The binder, an antibody Fv, covered a surface of a DUF1902 domain-containing protein from Actinomycetes that comprised several strands, a short connecting loop, the end of a helix and part of the N-terminal tail. All structures and binding outcomes described here were computed, and none was measured.

Target sequence: MSSPRPRGAPSTLIVEVDYIEPGRWIVAIDAPGGSFSTETNAASKVEAAARAAIAEVLRVVDVELVFVGFDGRPWSPSATD

Starting design: VH: QVQLVQSGAEVKKPGSSVKVSCKASGGSISLRIVSWVRQAPGQGLEWMGWIVPLIDSTNYAQKFQGRVIITADESSNTAYMELNSLKSEDTAVYYCAKEVRIRSDDPRKGYDDVLEIWGQGTMVTVSS VL: DIVLTQTPLSLPVSLGDQASISCRSSQSLLLSNGYTPLHWYLQKPGQSPKLLIYKVSNRASGVPDRFSGSGSGTDFTLKISRVEAEDLGVYFCSQVSYNLPGTFGAGTKLELK

Computed backbone of the complex, before any changes:
């Protein structure tokens, strides 16, 4: 009968980024309780899309993000279109 | 296909510790949550905690806080659960489980297909 | 912790029957975007649990369409339209939320009369 764990998000979330075709990027947020995803049309918009989805679904704004490609390697928008 | 293979059954005395391994093949352990769940004989499932190996982030159920240590070794693609100060009521089958996202053949679905992979379970018996 | 209460705990059936299993959450599982992380598992004798239904109503890959999930908020139901022998076992509902530990219901044993 201990107190519930303090409410709050983990301080860091992993975001998986997948290029599907020109103009279509899938942005998947790995969160406890299941992942969710969104889309964007440019690599430069991936972080903004991720943060918008996190705010909508998890209602948090001060979280660190680690971006990886679907292969698990570090990802950044400067490496692609 | 991702598979999880756990270490073999163990018989332990009260007060000792056990460390169960969960080795992934067919995919990396590093992404997404690896959960540990136990099941006492004839009873239901009990969540113990999880780890996100890439960022070494852990969360433990309050019942196990202070007794459980969940770790991962990315180089061996293996997660571990260590339970200390064992009691007879810790006798259970211990499972690891991992969420795996699969890419849909339908572009409109994206990543909404979900697969969850469970290890085969590790029986830990604690008896005096 | 969120408590999931399953009823019944034991459900005797004949093959071909419809079966219905309830899971009630101590607090709402609904997120603002309609996401509800309520899942159903089947554990057959001697096996690991297997995901059947995720996010209330989505069948996992390979799950026959005689399984359906429904509900919202705090009240959820798993239905089997025609029970087959391979459906026997223990059914668990589960939840994991972003900022709370995961929990399981106590299970419902589906067994022959």
């Amino acid at each position: 009968m201990s107190s519930p764990r303090p409410r709050g998000a983990p301080s860091t979330l992993i975001v998986e980024v997948d290029y599907i075709e020109p103009g279509r990027w899938i942005v998947a947020i790995d969160a406890p309780g299941g992942s969710f995803s969104t889309e964007t049309n440019a690599a430069s918009k991936v972080e903004a899309a991720a943060r918008a989805a996190i705010a909508e679904v998890l209602r948090v704004v001060d979280v660190e993000l680690v971006f990886v490609g679907f292969d698990g390697r570090p990802w950044s928008p400067s490496a692609t279109d | 296909q991702v598979q999880l293979v756990q270490s073999g059954a163990e018989v332990k005395k009260p007060g000792s510790s056990v460390k169960v391994s969960c080795k992934a093949s067919g995919g990396s352990i590093s992404l997404r949550i690896v959960s540990w769940v136990r099941q006492a004989p004839g009873q239901g499932l009990e969540w113990m905690g999880w780890i996100v190996p890439l960022i070494d982030s852990t969360n433990y159920a309050q019942k196990f806080q202070g007794r459980v240590i969940i770790t991962a070794d990315e180089s061996s693609n293996t997660a571990y659960m260590e339970l200390n100060s064992l009691k007879s009521e810790d006798t259970a089958v211990y499972y690891c489980a991992k969420e795996v996202r699969i890419r849909s053949d339908d572009p409109r679905k994206g990543y909404d297909d979900v697969l969850e992979i469970w290890g085969q379970g590790t029986m830990v018996t604690v008896s005096s | 912790d969120i408590v999931l209460t399953q009823t019944p705990l034991s459900l005797p059936v004949s093959l071909g029957d419809q079966a219905s299993i309830s899971c009630r959450s101590s607090q709402s599982l609904l997120l603002s975007n309609g996401y509800t992380p309520l899942h159903w598992y089947l554990q057959k004798p001697g096996q690991s649990p297997k995901l059947l239904i995720y996010k209330v109503s989505n069948r996992a890959s390979g799950v026959p369409d005689r399984f359906s999930g429904s509900g919202s908020g705090t009240d959820f139901t798993l239905k089997i339209s025609r029970v087959e022998a391979e459906d026997l076992g223990v059914y668990f509902c589960s939840q994991v939320s972003y900022n709370l530990p995961g929990t399981f219901g106590a299970g419902t044993k589906l067994e022959l009369k």

Numbering runs sequentially along each chain rather than by an antibody scheme. Binder residues are marked heavy or light, and unmarked residues belong to the target. Initially, the heavy chain lay across hydrophobic strand residues such as Ile14 and Val68 and the acidic Glu16, Asp18 and Asp30, while the light chain reached Pro10, Gly33 and the helix at Val57 and Leu58. Each design was made from the current lead and compared with it.

The predicted outcome of heavy R32Y was a loss of binding. In CDR-H1, heavy Arg32 had formed salt bridges with Glu16 and Asp30 and a hydrogen bond to Ser35; with tyrosine, no reliable complex was obtained. A neutral ring probably could not replace a positive charge beside these carboxylates. The starting design remained the lead.

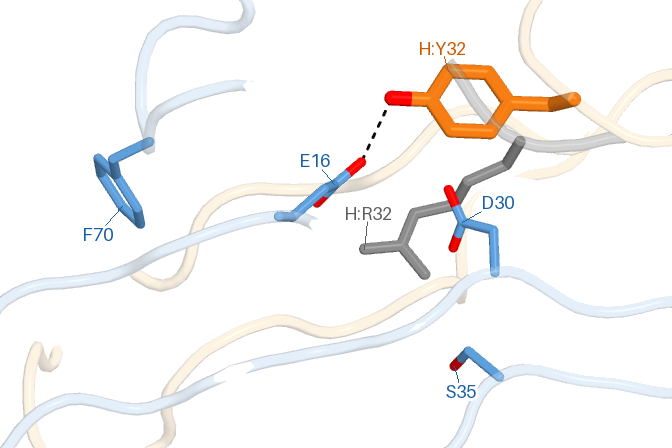
Heavy R32Y near target Glu16, Asp30 and Ser35, with the old side chain in gray, the new one in orange and target residues in blue. Throughout, dashed lines are the polar contacts of just the one model drawn; a bond that most other predictions lack is treated as absent in the text.

In the variant combining light Y35P and P101T, the modelled interaction was preserved. Neither original residue had a steady contact, and light Pro35 in CDR-L1 only grazed Phe36 and Val57, while light Thr101 in CDR-L3 stayed unengaged. The binder shifted, and light Ser32 and light Asn33 lost their hold on the helix. The pair was not retained.

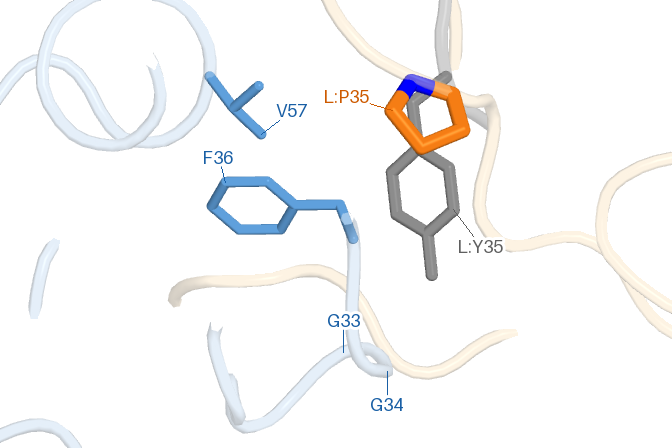
Light Y35P with target Gly33, Gly34, Phe36 and Val57.

For heavy I55L, the predicted change in binding was an increase. Both isomers packed from CDR-H2 against Thr12, Ile14 and Val66. Elsewhere, light Tyr35 gained a hydrogen bond to the Gly34 backbone, heavy Arg101 traded its bonds to Asp30 and Ser35 for packing on Glu16, and heavy Val52 loosened from Ile14. Leucine's different branching may have suited the hydrophobic patch, although its own contacts did not explain the gain. This design became the current lead.

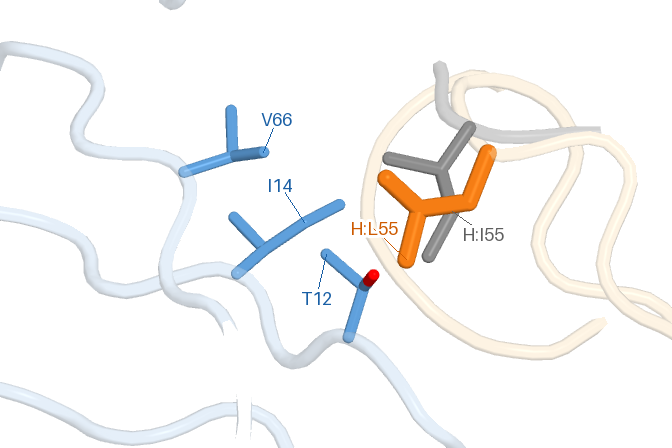
Heavy I55L with target Thr12, Ile14 and Val66.

Heavy V52L with light Y98M had a large predicted cost for complex formation, and no dependable pose emerged. Heavy Val52 had only brushed Ile14, whereas light Tyr98 in CDR-L3 had packed against Ala9, Pro10, Leu13, Leu58 and Val60 and hydrogen-bonded to the Pro10 backbone. Losing that broad ring was a plausible cause, but the two effects could not be separated. Both substitutions were discarded.

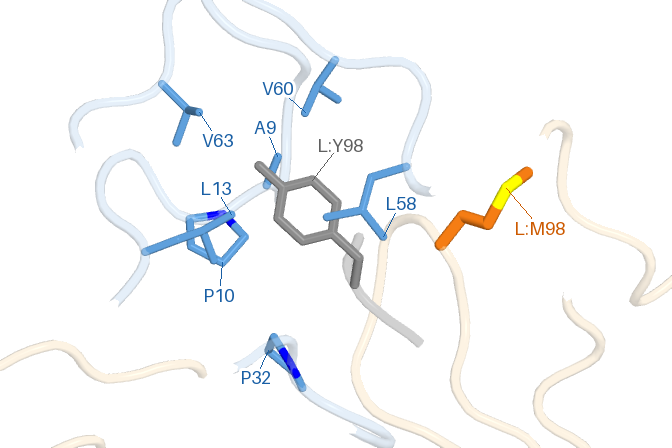
Light Y98M, laid onto the earlier design's pose, with target Pro10, Leu13, Leu58 and Val60.

Predicted binding after light Y98F was about the same. Phenylalanine kept the packing on Ala9, Pro10, Leu13 and Leu58 but lacked the Val60 contact and the backbone hydrogen bond; heavy Arg32 also lost its bond to Ser35. The ring therefore seemed to matter more than the hydroxyl. The lead kept tyrosine.

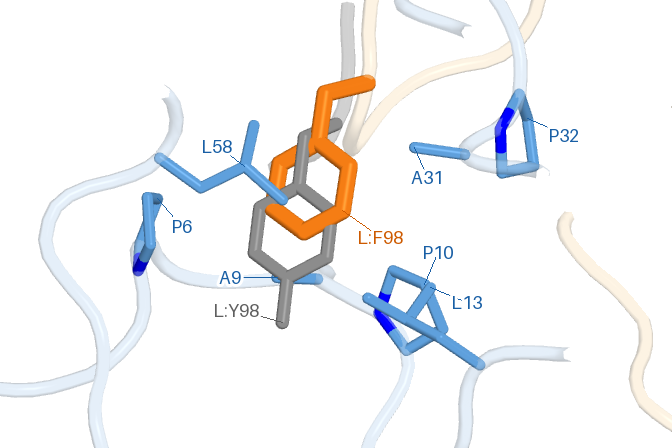
Light Y98F with target Ala9, Pro10, Leu13 and Leu58.

The computed outcome of heavy E99D with light Y35N was a large loss of binding. Heavy Glu99 in CDR-H3 had lightly touched Ala31 and Gly34, and light Tyr35 had bonded to the Gly34 backbone and packed on Gly34 and Val57. Both replacements were shorter and may have fallen short of this loop, but the variant had no credible pose in which to check. Neither was kept.

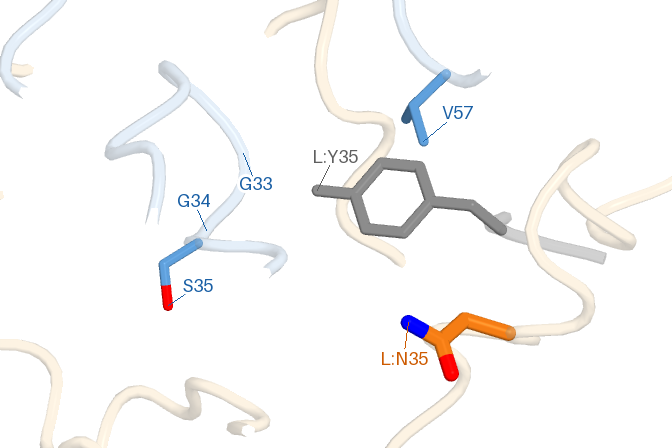
Light Y35N with target Gly33, Gly34, Ser35 and Val57.

In the light L31Y and V96L variant, the modelled interaction was strengthened. In CDR-L1, light Tyr31 packed on Val57 and Leu58, which leucine had scarcely reached, while light Leu96 in CDR-L3 kept valine's contacts with Pro32 and Gly33. Heavy Arg103 gained a salt bridge to Asp18, and heavy Tyr111 lost contact with Ala28. Fuller coverage of the hydrophobic helix end was a likely contributor, though neither substitution was tested alone. Both entered the lead.

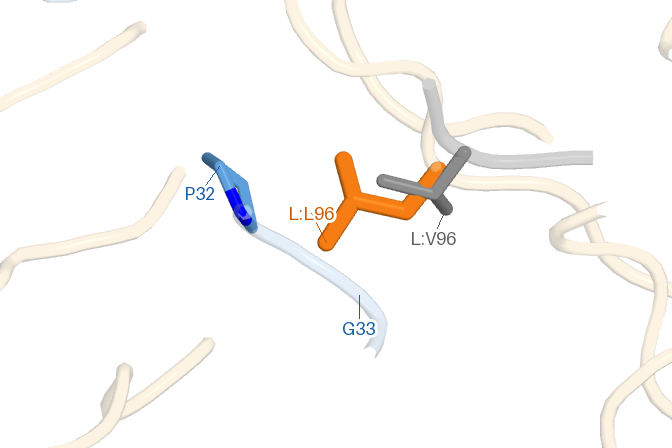
Light V96L with target Pro32 and Gly33.

For heavy L31N, the expected change in binding was a decrease. Heavy Leu31 in CDR-H1 had packed on Ile14 and Val68, whereas asparagine made only glancing contacts with these and with Glu16, Asp30 and Gly72. A polar amide was presumably a poor cover for two aliphatic side chains, and leucine was retained.

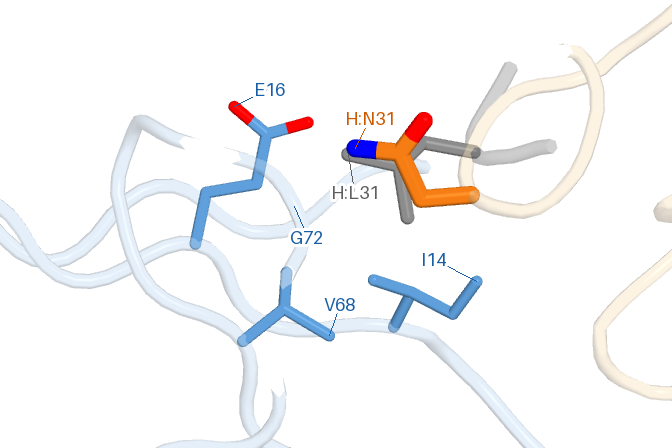
Heavy L31N with target Ile14, Glu16, Val68 and Gly72.

The predicted consequence of heavy E99V for complex formation was a large loss, with no well-defined pose. In the current lead, heavy Glu99 packed on Gly33 and hydrogen-bonded to its backbone. Valine lacked both the reach and the polar group, and a need for reach would also fit the earlier result with aspartate. Glutamate stayed.

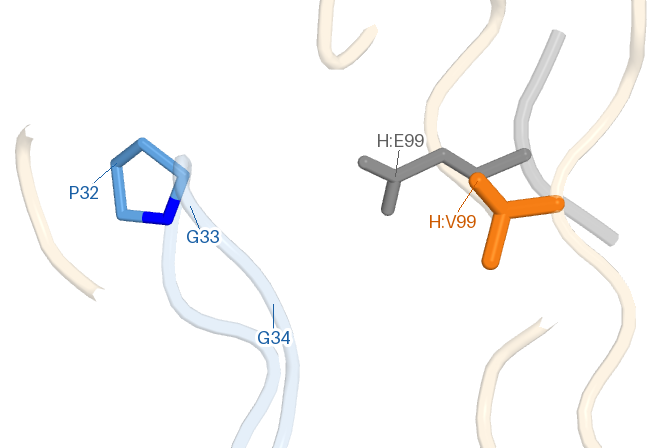
Heavy E99V with target Pro32, Gly33 and Gly34.

Predicted binding after light Y31D and K55F was much weaker, and the binder could not be placed reliably. Aspartate put a charge where light Tyr31 had covered Val57 and Leu58, and phenylalanine removed the amine through which light Lys55 in CDR-L2 had bonded to the Ser35 backbone. Either mismatch could have been responsible. The lead was unchanged.

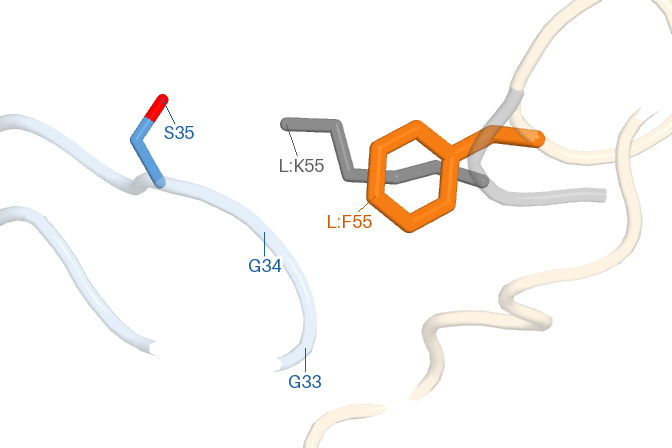
Light K55F with target Gly33, Gly34 and Ser35.

The predicted outcome of heavy G110E with light S32G was a gain in binding. Light Ser32 had hydrogen-bonded to Arg59 and the Glu56 backbone; glycine instead made a backbone-to-backbone bond with Val57, perhaps because it let CDR-L1 settle against the helix. In CDR-H3, heavy Gly110 had grazed Ile26, and glutamate made no steady contact. Heavy Tyr111 gained packing on Ile26, while heavy Arg108 lost a backbone bond to Arg24. The credit could not be divided, and both were carried forward.

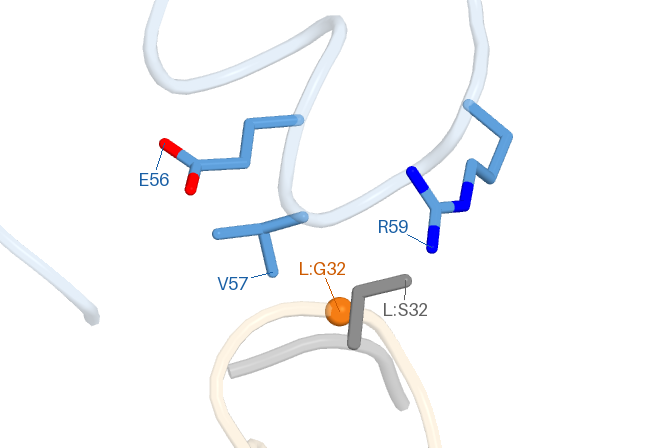
Light S32G with target Glu56, Val57 and Arg59.

In the heavy R32N and V114H variant, the modelled interaction was greatly weakened, leaving no trustworthy pose. Neutral asparagine could not reproduce the salt bridge from heavy Arg32 to Asp30. Heavy Val114 had no steady contact, although a bulkier histidine might have disturbed CDR-H3. Neither was adopted.

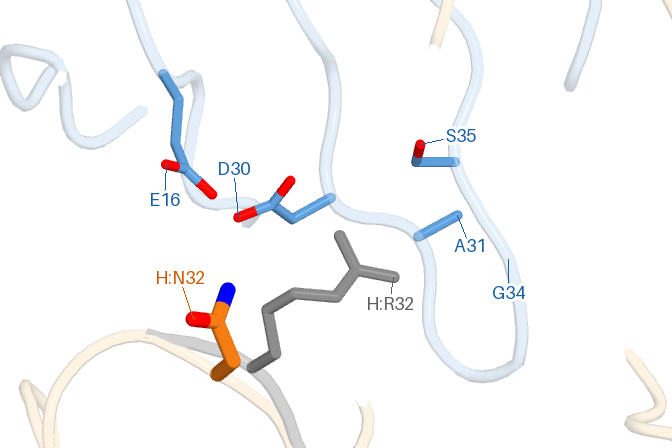
Heavy R32N, laid onto the earlier design's pose, with target Glu16, Asp30 and Ser35.

For heavy L31I with R32N, the predicted change in binding was a decrease. Heavy Ile31 reproduced leucine's packing on Ile14, Glu16 and Val68, but heavy Asn32 lost the Asp30 salt bridge and found no other partner. As with tyrosine, the missing charge was the likeliest cause. The milder loss than in the preceding design hinted that heavy V114H had carried its own cost. This pair was also set aside.

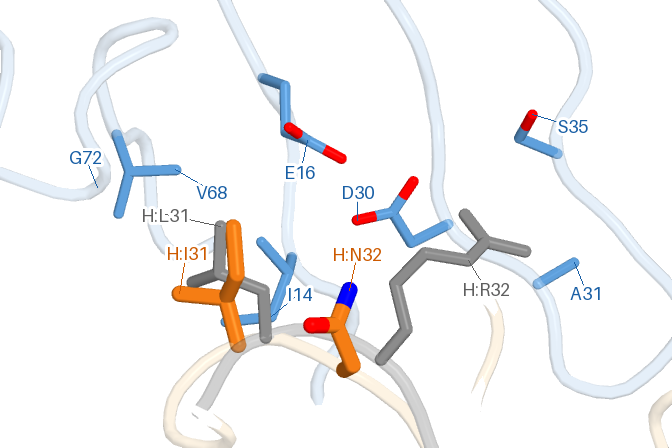
Heavy L31I and R32N with target Ile14, Glu16, Asp30 and Val68.

Light N33F with Y98D was computed to impair complex formation severely, and no convincing pose was found. Light Asn33 had rested on Glu56, and light Tyr98 on Leu13, Leu58 and Val60. A carboxylate in that hydrophobic site was probably unfavorable, though the bulky ring introduced beside Glu56 may have contributed. Both were dropped.

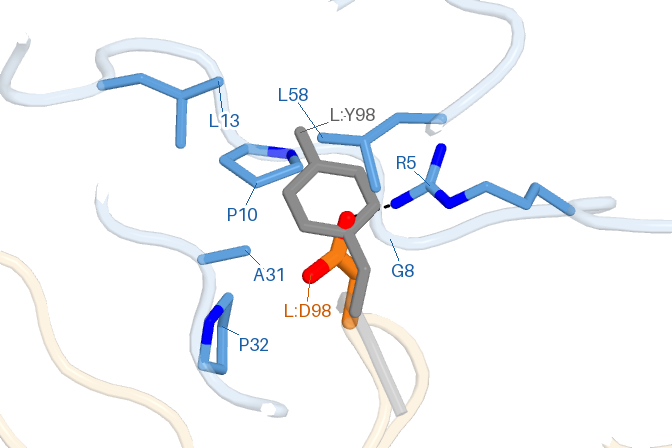
Light Y98D with target Pro10, Leu13, Pro32 and Leu58.

Predicted binding after heavy N59M was stronger. Neither asparagine nor methionine at this CDR-H2 position steadily touched the target. The new contacts arose in the other chain, where light Tyr35 packed on Leu58, and light Tyr98 and light Asn99 bonded to the backbones of Ser11 and Ala9, respectively. The effect appeared indirect, and its mechanism was unclear. This design became the current lead.

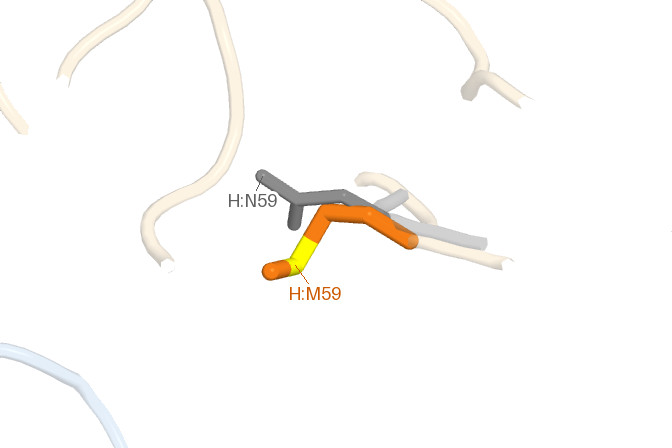
Heavy N59M, with no target residue close enough to be drawn.

The predicted outcome of heavy V52I with light L100M was no real change in binding. Heavy Ile52 skimmed Pro32 as well as Ile14, and light Met100 in CDR-L3 gave up leucine's packing on Pro4 and Arg7. Heavy Trp50 gained Pro10 and light Asn99 packed on Ala9, while light Leu96 lost Pro32 and light Tyr98 lost Ser11 and Leu13. These changes apparently offset one another, and the pair was not retained.

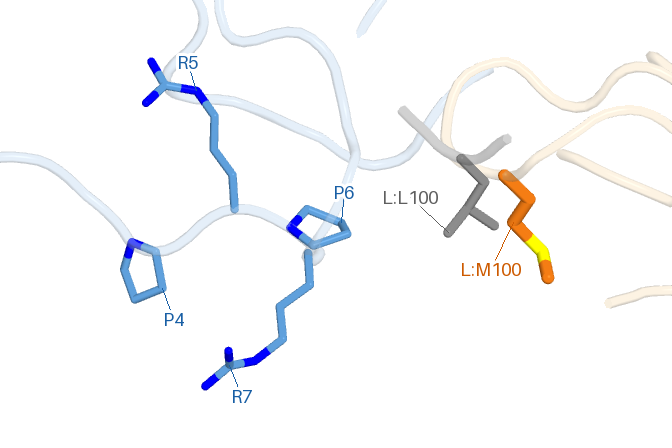
Light L100M with target Pro4, Arg5, Pro6 and Arg7.

The best design overall thus carried heavy I55L, N59M and G110E and light L31Y, S32G and V96L. Its interface was modelled with confidence, and its predicted binding was far stronger than that of the starting design.

Final design: VH: QVQLVQSGAEVKKPGSSVKVSCKASGGSISLRIVSWVRQAPGQGLEWMGWIVPLLDSTMYAQKFQGRVIITADESSNTAYMELNSLKSEDTAVYYCAKEVRIRSDDPRKEYDDVLEIWGQGTMVTVSS VL: DIVLTQTPLSLPVSLGDQASISCRSSQSLLYGNGYTPLHWYLQKPGQSPKLLIYKVSNRASGVPDRFSGSGSGTDFTLKISRVEAEDLGVYFCSQLSYNLPGTFGAGTKLELK

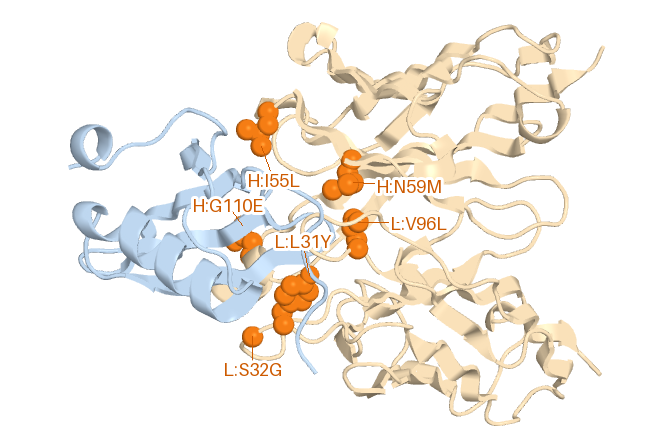
The whole final complex, with the target in pale blue, the binder in pale orange and side chains that differ from the start as orange spheres.

On the strands, the predictions favored aliphatic side chains at heavy 31 and 55 over Ile14, Val66 and Val68, and arginine at heavy 32 against Asp30, supported by heavy Arg101 near Glu16. Heavy Tyr111, never varied, covered Asp18, Ile26 and Phe70. Along the loop from Pro32 to Ser35, they favored long polar side chains able to reach the backbone, especially heavy Glu99 and possibly light Lys55, with light Leu96 packed alongside. Toward the helix and tail, they favored an aromatic ring at light 98 against Pro10, Leu13 and Leu58, and tyrosine at light 31 with glycine at light 32 against Val57, although these last two were introduced only in combinations. Methionine at heavy 59 was preferred without any direct contact.

The predictions argued most clearly against neutralizing heavy 32, replacing heavy Glu99 with a short nonpolar residue and making heavy 31 polar. On the weaker evidence of paired substitutions, they also disfavored removing the ring at light 98 or placing an acid at light 31 or 98, where the target presented hydrophobic side chains.